# A helical minibinder against the ATP synthase epsilon chain

An exposed β-sheet poses a mixed chemical problem: a binder must cover nonpolar side chains on a shallow surface while satisfying the polar groups it cuts off from water. Here the site is formed by strands and adjoining loops of the ATP synthase epsilon chain from Lachnospiraceae, and an 89-residue minibinder meets it with helices 1 and 4. All structures and outcomes are computed predictions, untested by experiment.

Target sequence: MANVNTFGLQVMSINGIFFDGRAASITLPCSDGELCIQSHHEEMWVAIYAGEIKIRKPDGEVVTGVCGNGSVQFANNRCLVLADTIERPEDIDIRRAKEALEVAKERMRQKNSIAEYKMSQAAMARALSRLKATNKRIGGLD

Starting binder: MRRLRRIRRFLRPVMRVLRRFLRAKARGEEEAVEEEEEEIEEAAKAAEEELEETGGDPKPIEELAEKASVVELLLAEFQFLTRILEKNR

This is the structural model for those sequences.
């Protein structure tokens, strides 16, 4: 109510509602680079592509998401982002690490050779160390 | 010029159907999701027709249709049509 330099923002995907509230800005991956939208932006309707989005809340907090292909519309000081997927970077890192761990565990159960077993242990070690790794792109629809 | 205005008129209702469906799905409102699914299916079919009329390459959409839910298909079609509008602004 008191924030004159804000706009209404909804960011949605098949995975659910990523953000619904007031924002000071949003930065989106477009075909020719990053697009930054602020309050009272002129009407627009553009495609977005796999990459990072950054939402600046009115209090200065930044919310980061990793999205696939989608679109953004701005009108009447309100912004709607529709993407096929959107997740927090930390959730992606954890999910990928868990998936890699499950694949490695399954390979260890199937023990047809000692070489396969040793490679599965290495994959598990890489999966566990990836919890520090960031910025793996999520595949989008093409 | 008339094609671009027609595409914009088509996309606006589709955007609203998508927003309602995704909101209902996120909230776990199963009856609302089921009610909206028929509109989603109709929108996806209409979007496919719009893509054919605009001369876009249908191959990526056809490959997706074999594997994806109807909502995933509609989101992809919506993005392709948005790209067509963007190029002709």
């Amino acid at each position: 109510m008191a924030n004159v330099n804000t706009f209404g923002l909804q960011v949605m995907s098949i995975n659910g509602i990523f953000f619904d509230g007031r924002a000071a800005s949003i930065t989106l991956p477009c075909s020719d680079g990053e697009l930054c939208i602020q309050s009272h932006h002129e009407e627009m309707w553009v495609a977005i592509y796999a990459g990072e989005i950054k939402i600046r809340k009115p209090d200065g907090e930044v919310v980061t998401g990793v999205c696939g292909n989608g679109s953004v519309q701005f009108a009447n000081n309100r912004c709607l982002v529709l993407a096929d997927t959107i997740e927090r970077p930390e959730d992606i890192d954890i999910r990928r690490a868990k998936e890699a761990l499950e694949v490695a565990k399954e390979r260890m159960r199937q023990k047809n050779s000692i070489a396969e077993y040793k490679m599965s242990q290495a994959a598990m070690a890489r999966a566990l160390s990836r919890l520090k790794a960031t910025n793996k792109r999520i595949g989008g629809l093409d | 010029m008339r094609r671009l205005r027609r595409i914009r008129r088509f996309l606006r209702p589709v955007m609203r159907v998508l927003r309602r469906f995704l909101r209902a799905k996120a909230r776990g409102e199963e009856e609302a999701v089921e009610e909206e699914e028929e509109e989603i299916e109709e929108a996806a079919k209409a979007a496919e027709e719009e893509l054919e009329e605009t001369g876009g390459d249908p191959k990526p959409i056809e490959e997706l249709a074999e594997k994806a839910s109807v909502v995933e298909l509609l989101l992809a079609e919506f993005q392709f049509l948005t790209r067509i509008l963007e190029k002709n602004r």

Mutations are always in the binder. Each mutant is compared with the working design, the best one up to that point.

## The sheet face and strand edge

M15F/V71P/Q79H ranks worse than the starting design. On helix 1, F15 keeps methionine's contacts with target Q73 and L80 and adds W45 and L82. On helix 4, H79 keeps a hydrogen bond to the target backbone at I48 and adds one at G70, while position 71 still only grazes target I14. The binder shifts, and its T82 hydrogen bond moves from target W45 to S71. Proline may strain the helix, but its effect is not isolated.

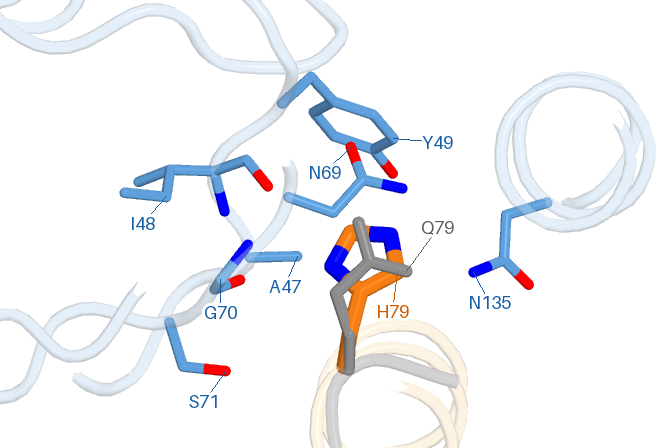
Q79H near target I48, Y49 and G70, with the old binder overlaid on the new pose, the old side chain gray, the new one orange and target residues blue. The close-ups each come from a single predicted structure, whose polar contacts are dashed; the text counts only contacts that most of the models share.

M15F/R23I scores far below the starting design. R23 originally lies at the fringe of target Q10, M12, I17 and D20. The mutant cannot be placed reliably, so there are no new contacts to explain the drop.

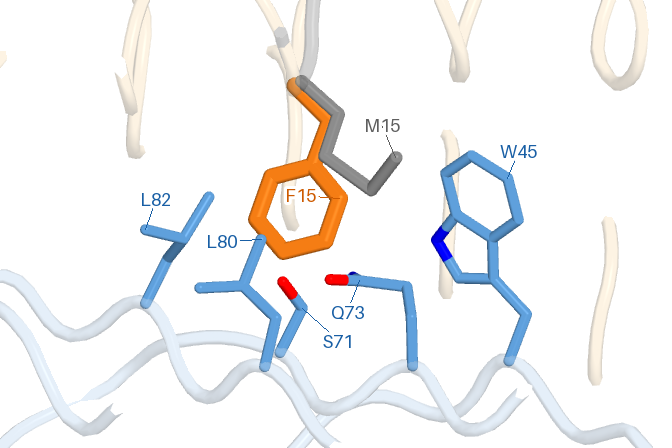
M15F overlaid on the earlier pose, near target W45, Q73, L80 and L82.

M15F/R83E comes out far behind in the prediction. F15 adds contact with target L82. E83 gives up arginine's contact with target A47 and hydrogen-bonds to Y49, while binder T82 loses its bond to target W45. The contacts do not single out a cause.

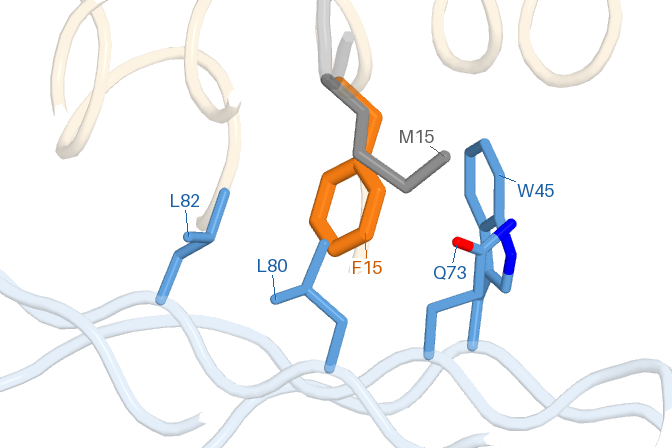
M15F among target W45, Q73, L80 and L82.

M15F/F78L ranks better and becomes the working design. F78 on helix 4 lay against target W45 and S71, whereas the smaller leucine touches only S71. In a shifted pose, F15 spreads across target W45, S71, V72, Q73, L80 and L82. Binder R8 gains contact with target W45, binder L75 reaches target L82, and binder Q79 adds a backbone hydrogen bond to target S71, although binder T82 loses its bond to target W45. Because the earlier F15 mutants all retain F78, a plausible inference is that leucine makes room for the new ring. F78L is not tested alone, however.

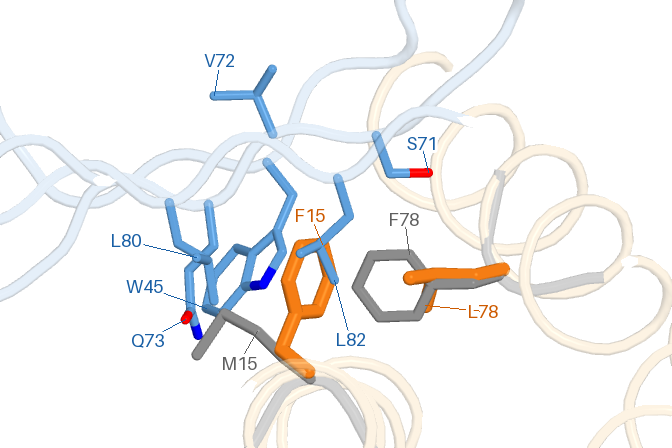
M15F/F78L near target W45, S71, V72 and Q73, with the old binder overlaid on the new pose.

## The rim and supporting helices

R8S/E72M is much less likely to bind, by the model. It shortens the side chain resting on target W45 and removes the charge beside target I14. Either could matter, but no dependable complex emerges to distinguish them.

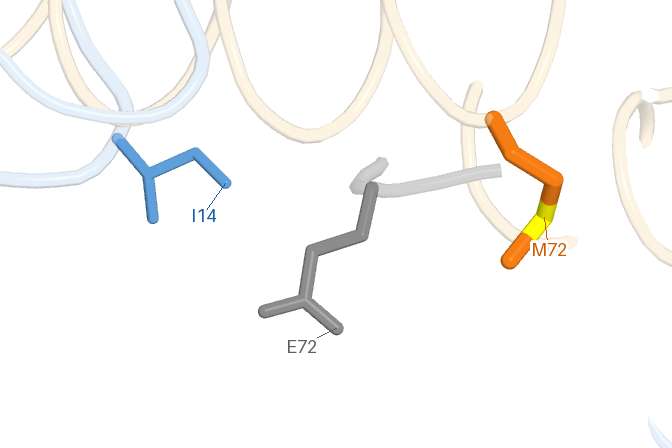
E72M overlaid on the earlier pose, beside target I14.

E41Y/E49A is predicted to be neutral and is not retained. The pose shifts, but neither helix 2 position holds a persistent target contact before or after, which fits the unchanged ranking.

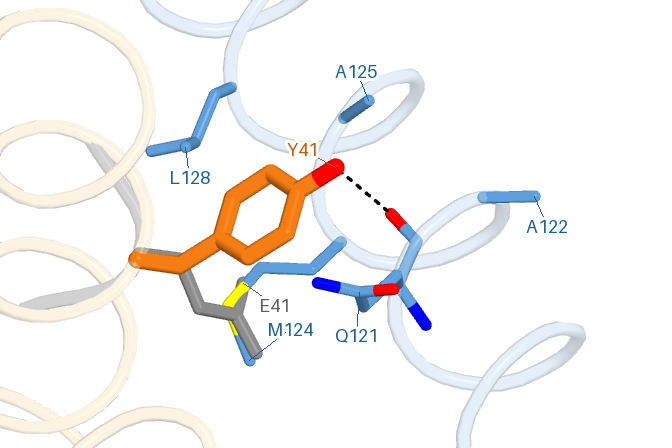
E41Y with target Q121, M124 and L128, the old binder overlaid on the new pose.

E42L/E72P is predicted to be strongly deleterious. Position 42 stays off the interface, and P72 touches target I14 as glutamate did. Binder F15 loses target V72, and binder Q79 loses its backbone bond to target S71, which now bonds to binder T82. Proline lacks the amide hydrogen used in helical bonding and may distort helix 4, though E42L could also contribute.

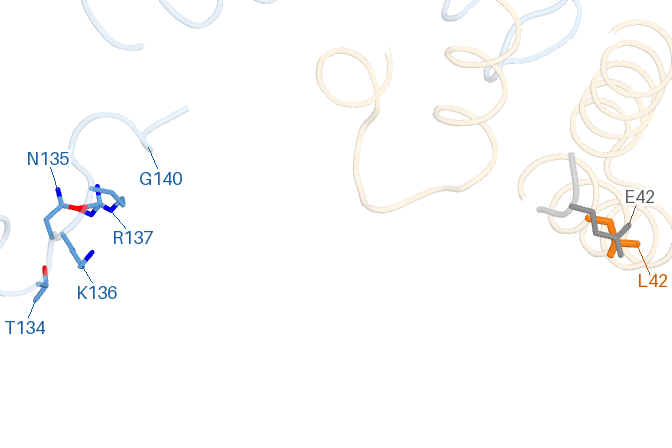
E42L with target T134, N135, K136 and R137.

## Helix 4 along the target backbone

E49D/Q79E ranks far worse than the working design. Binder E49 has no lasting target contact, but Q79 sits against target A47, N69 and G70 and hydrogen-bonds to the I48 backbone. The mutant's placement is too uncertain to assign contacts.

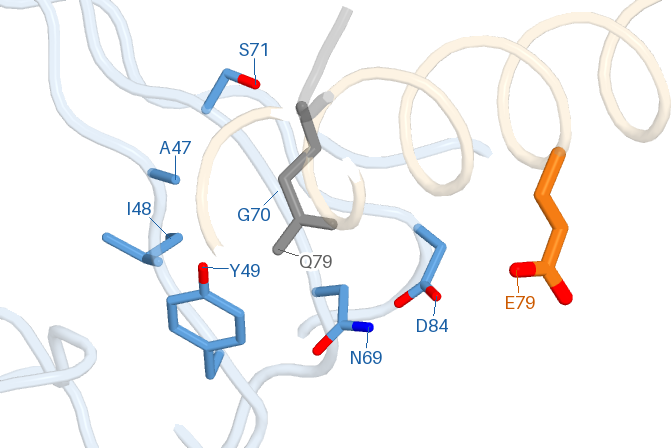
Q79E overlaid on the earlier pose, near target A47, I48, N69 and G70.

A65M/Q79E also scores far below the working design, again without a reliable pose. A65 on helix 3 is outside the interface, so the shared Q79E is the likeliest cause. Glutamate cannot donate a side-chain hydrogen bond as glutamine does, and its charge probably sits poorly near backbone carbonyls.

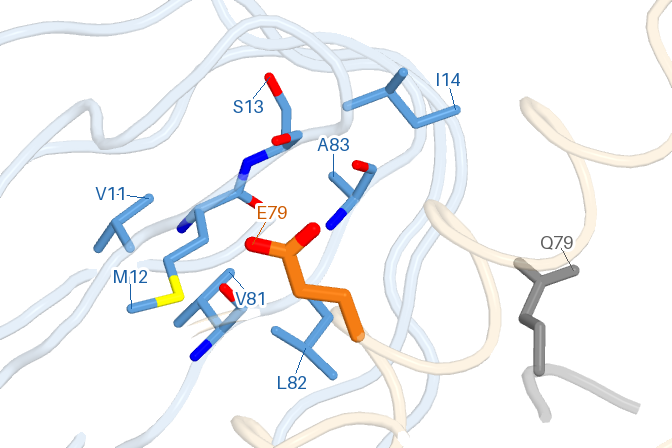
The Q79E mutant overlaid on the earlier pose, with target M12, I14 and L82.

L11I/T82V comes out ahead in the prediction and is carried forward. I11 keeps leucine's contact with target W45, and V82 covers target W45, V46 and A47 as threonine did, while binder L85 loses touch with that tryptophan. With the threonine's hydrogen bond already gone, a similarly shaped nonpolar residue may suit this patch better. The two mutations' contributions remain unseparated.

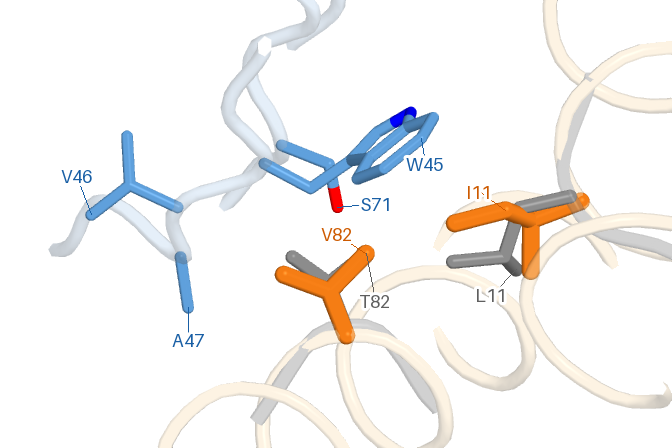
L11I/T82V beside target W45, V46 and A47.

I7L/P60A/Q79H is more likely to bind, by the model, and becomes the working design. Positions 7 and 60 remain off the interface. H79 trades glutamine's contact with target A47 for Y49 and N69, hydrogen-bonds to the target backbone at G70 instead of I48, and keeps the backbone bond to S71. Binder L85 regains target W45. Histidine can still donate a hydrogen bond, which may suit this edge, but it also appears in the lower-ranking first mutant, so the accompanying residues matter.

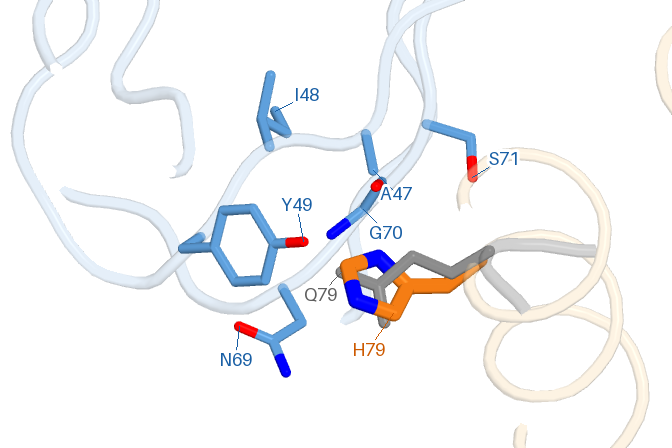
Q79H among target I48, Y49, N69, G70 and S71.

## The helix ends and connecting loop

E37L/R83E ranks far worse. In the working design, E37 on helix 2 makes no consistent target contact, and R83 only brushes target A47 and Y49. The mutant has no trustworthy pose, and these sparse contacts do not explain why.

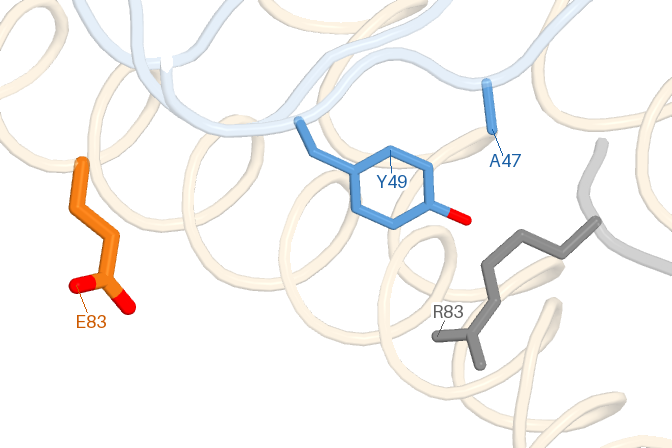
R83E overlaid on the earlier pose, near target A47 and Y49.

R23I/E66K/R83E scores about level with the working design and is set aside. I23 touches target M12 as arginine did, position 66 stays off the interface, and E83 contacts and hydrogen-bonds to target Y49. R23I and R83E are thus tolerated in this combination. E66K might offset their shift toward negative charge, but that is untested.

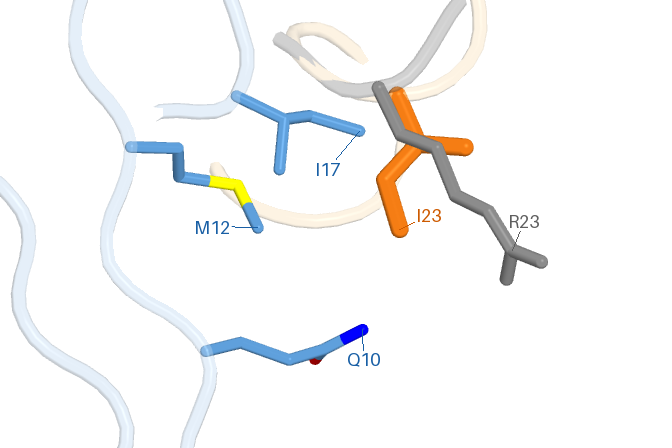
R23I near target Q10, M12 and I17.

R8K/E86M is predicted to be neutral, leaving the working design unchanged. Lysine preserves a long side chain against target W45. M86 still covers target V46 and A47 but loses glutamate's hydrogen bond to the A47 backbone, suggesting that this bond is dispensable here. Binder H79 gains target A47, while binder R23 loses target M12.

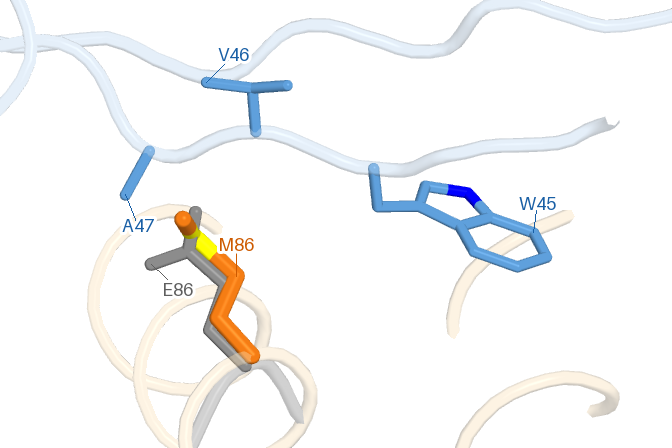
E86M beside target W45, V46 and A47.

K67E/A68L comes out far behind in the prediction, with no reliable placement. Neither loop residue holds a target contact beforehand, so the charge reversal or added bulk may act indirectly, perhaps by disturbing the turn into helix 4.

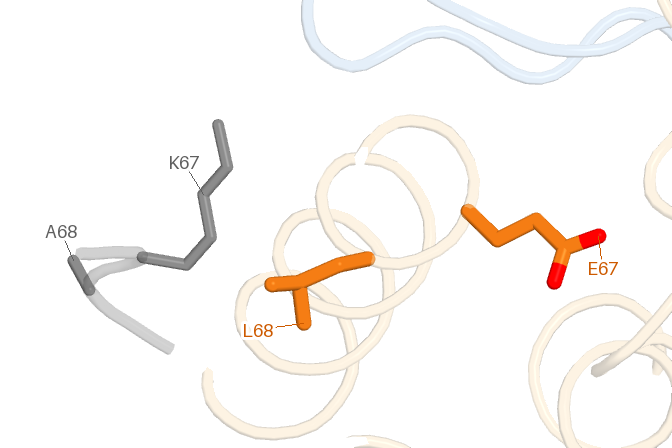
K67E/A68L overlaid on the earlier pose, with no target residue near enough to show.

## Helix 1 across the sheet

R8N/R19T/L78M is predicted to be strongly deleterious. N8 no longer reaches target W45. T19 keeps target M12 but loses arginine's contact with L80 and hydrogen bond to Q10. M78 only skims target W45 and S71, where leucine rested against S71, and binder F15 loses target V72. Binder R23 picks up a bond to target Q10 and binder L75 meets target A83, but these gains apparently cannot offset the thinner coverage of the sheet.

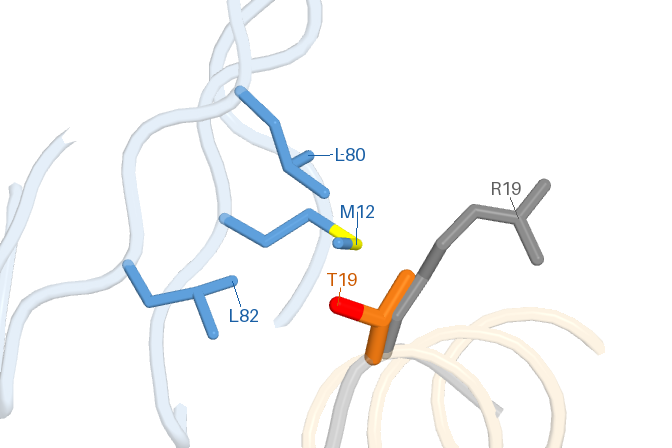
R19T near target M12, L80 and L82, with the old binder overlaid on the new pose.

## The whole interface

The best design carries I7L/L11I/M15F/P60A/F78L/Q79H/T82V. It ranks far better than the start, and its interface is predicted with confidence.

Final binder: MRRLRRLRRFIRPVFRVLRRFLRAKARGEEEAVEEEEEEIEEAAKAAEEELEETGGDPKAIEELAEKASVVELLLAELHFLVRILEKNR

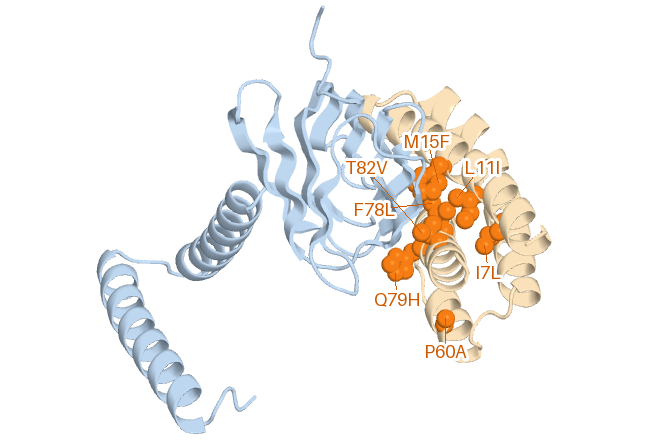
The final complex, with the target pale blue, the binder pale orange and side chains that differ from the start as orange spheres.

The predictions favor a nonpolar center with well-distributed bulk: aromatic F15 spanning the target sheet from W45 to L82, paired with the smaller L78. Binder I11, V82 and L85 surround target W45, while binder L18, L22 and L75 cover the patch formed by target M12, I14 and L82. At the strand edge, they favor a hydrogen-bond donor, histidine or glutamine, at binder position 79. Long side chains appear to suit the binder's rim, with arginine or lysine at 8, R12 in a salt bridge with target E43, and R19 reaching target Q10.

Glutamate at binder position 79 is the clearest thing to avoid. The predictions also disfavor mutants that pair F15 with F78, shorten residues 8 or 19, replace E72, put proline early in helix 4 or alter the preceding loop, although each of these changes is seen only alongside others.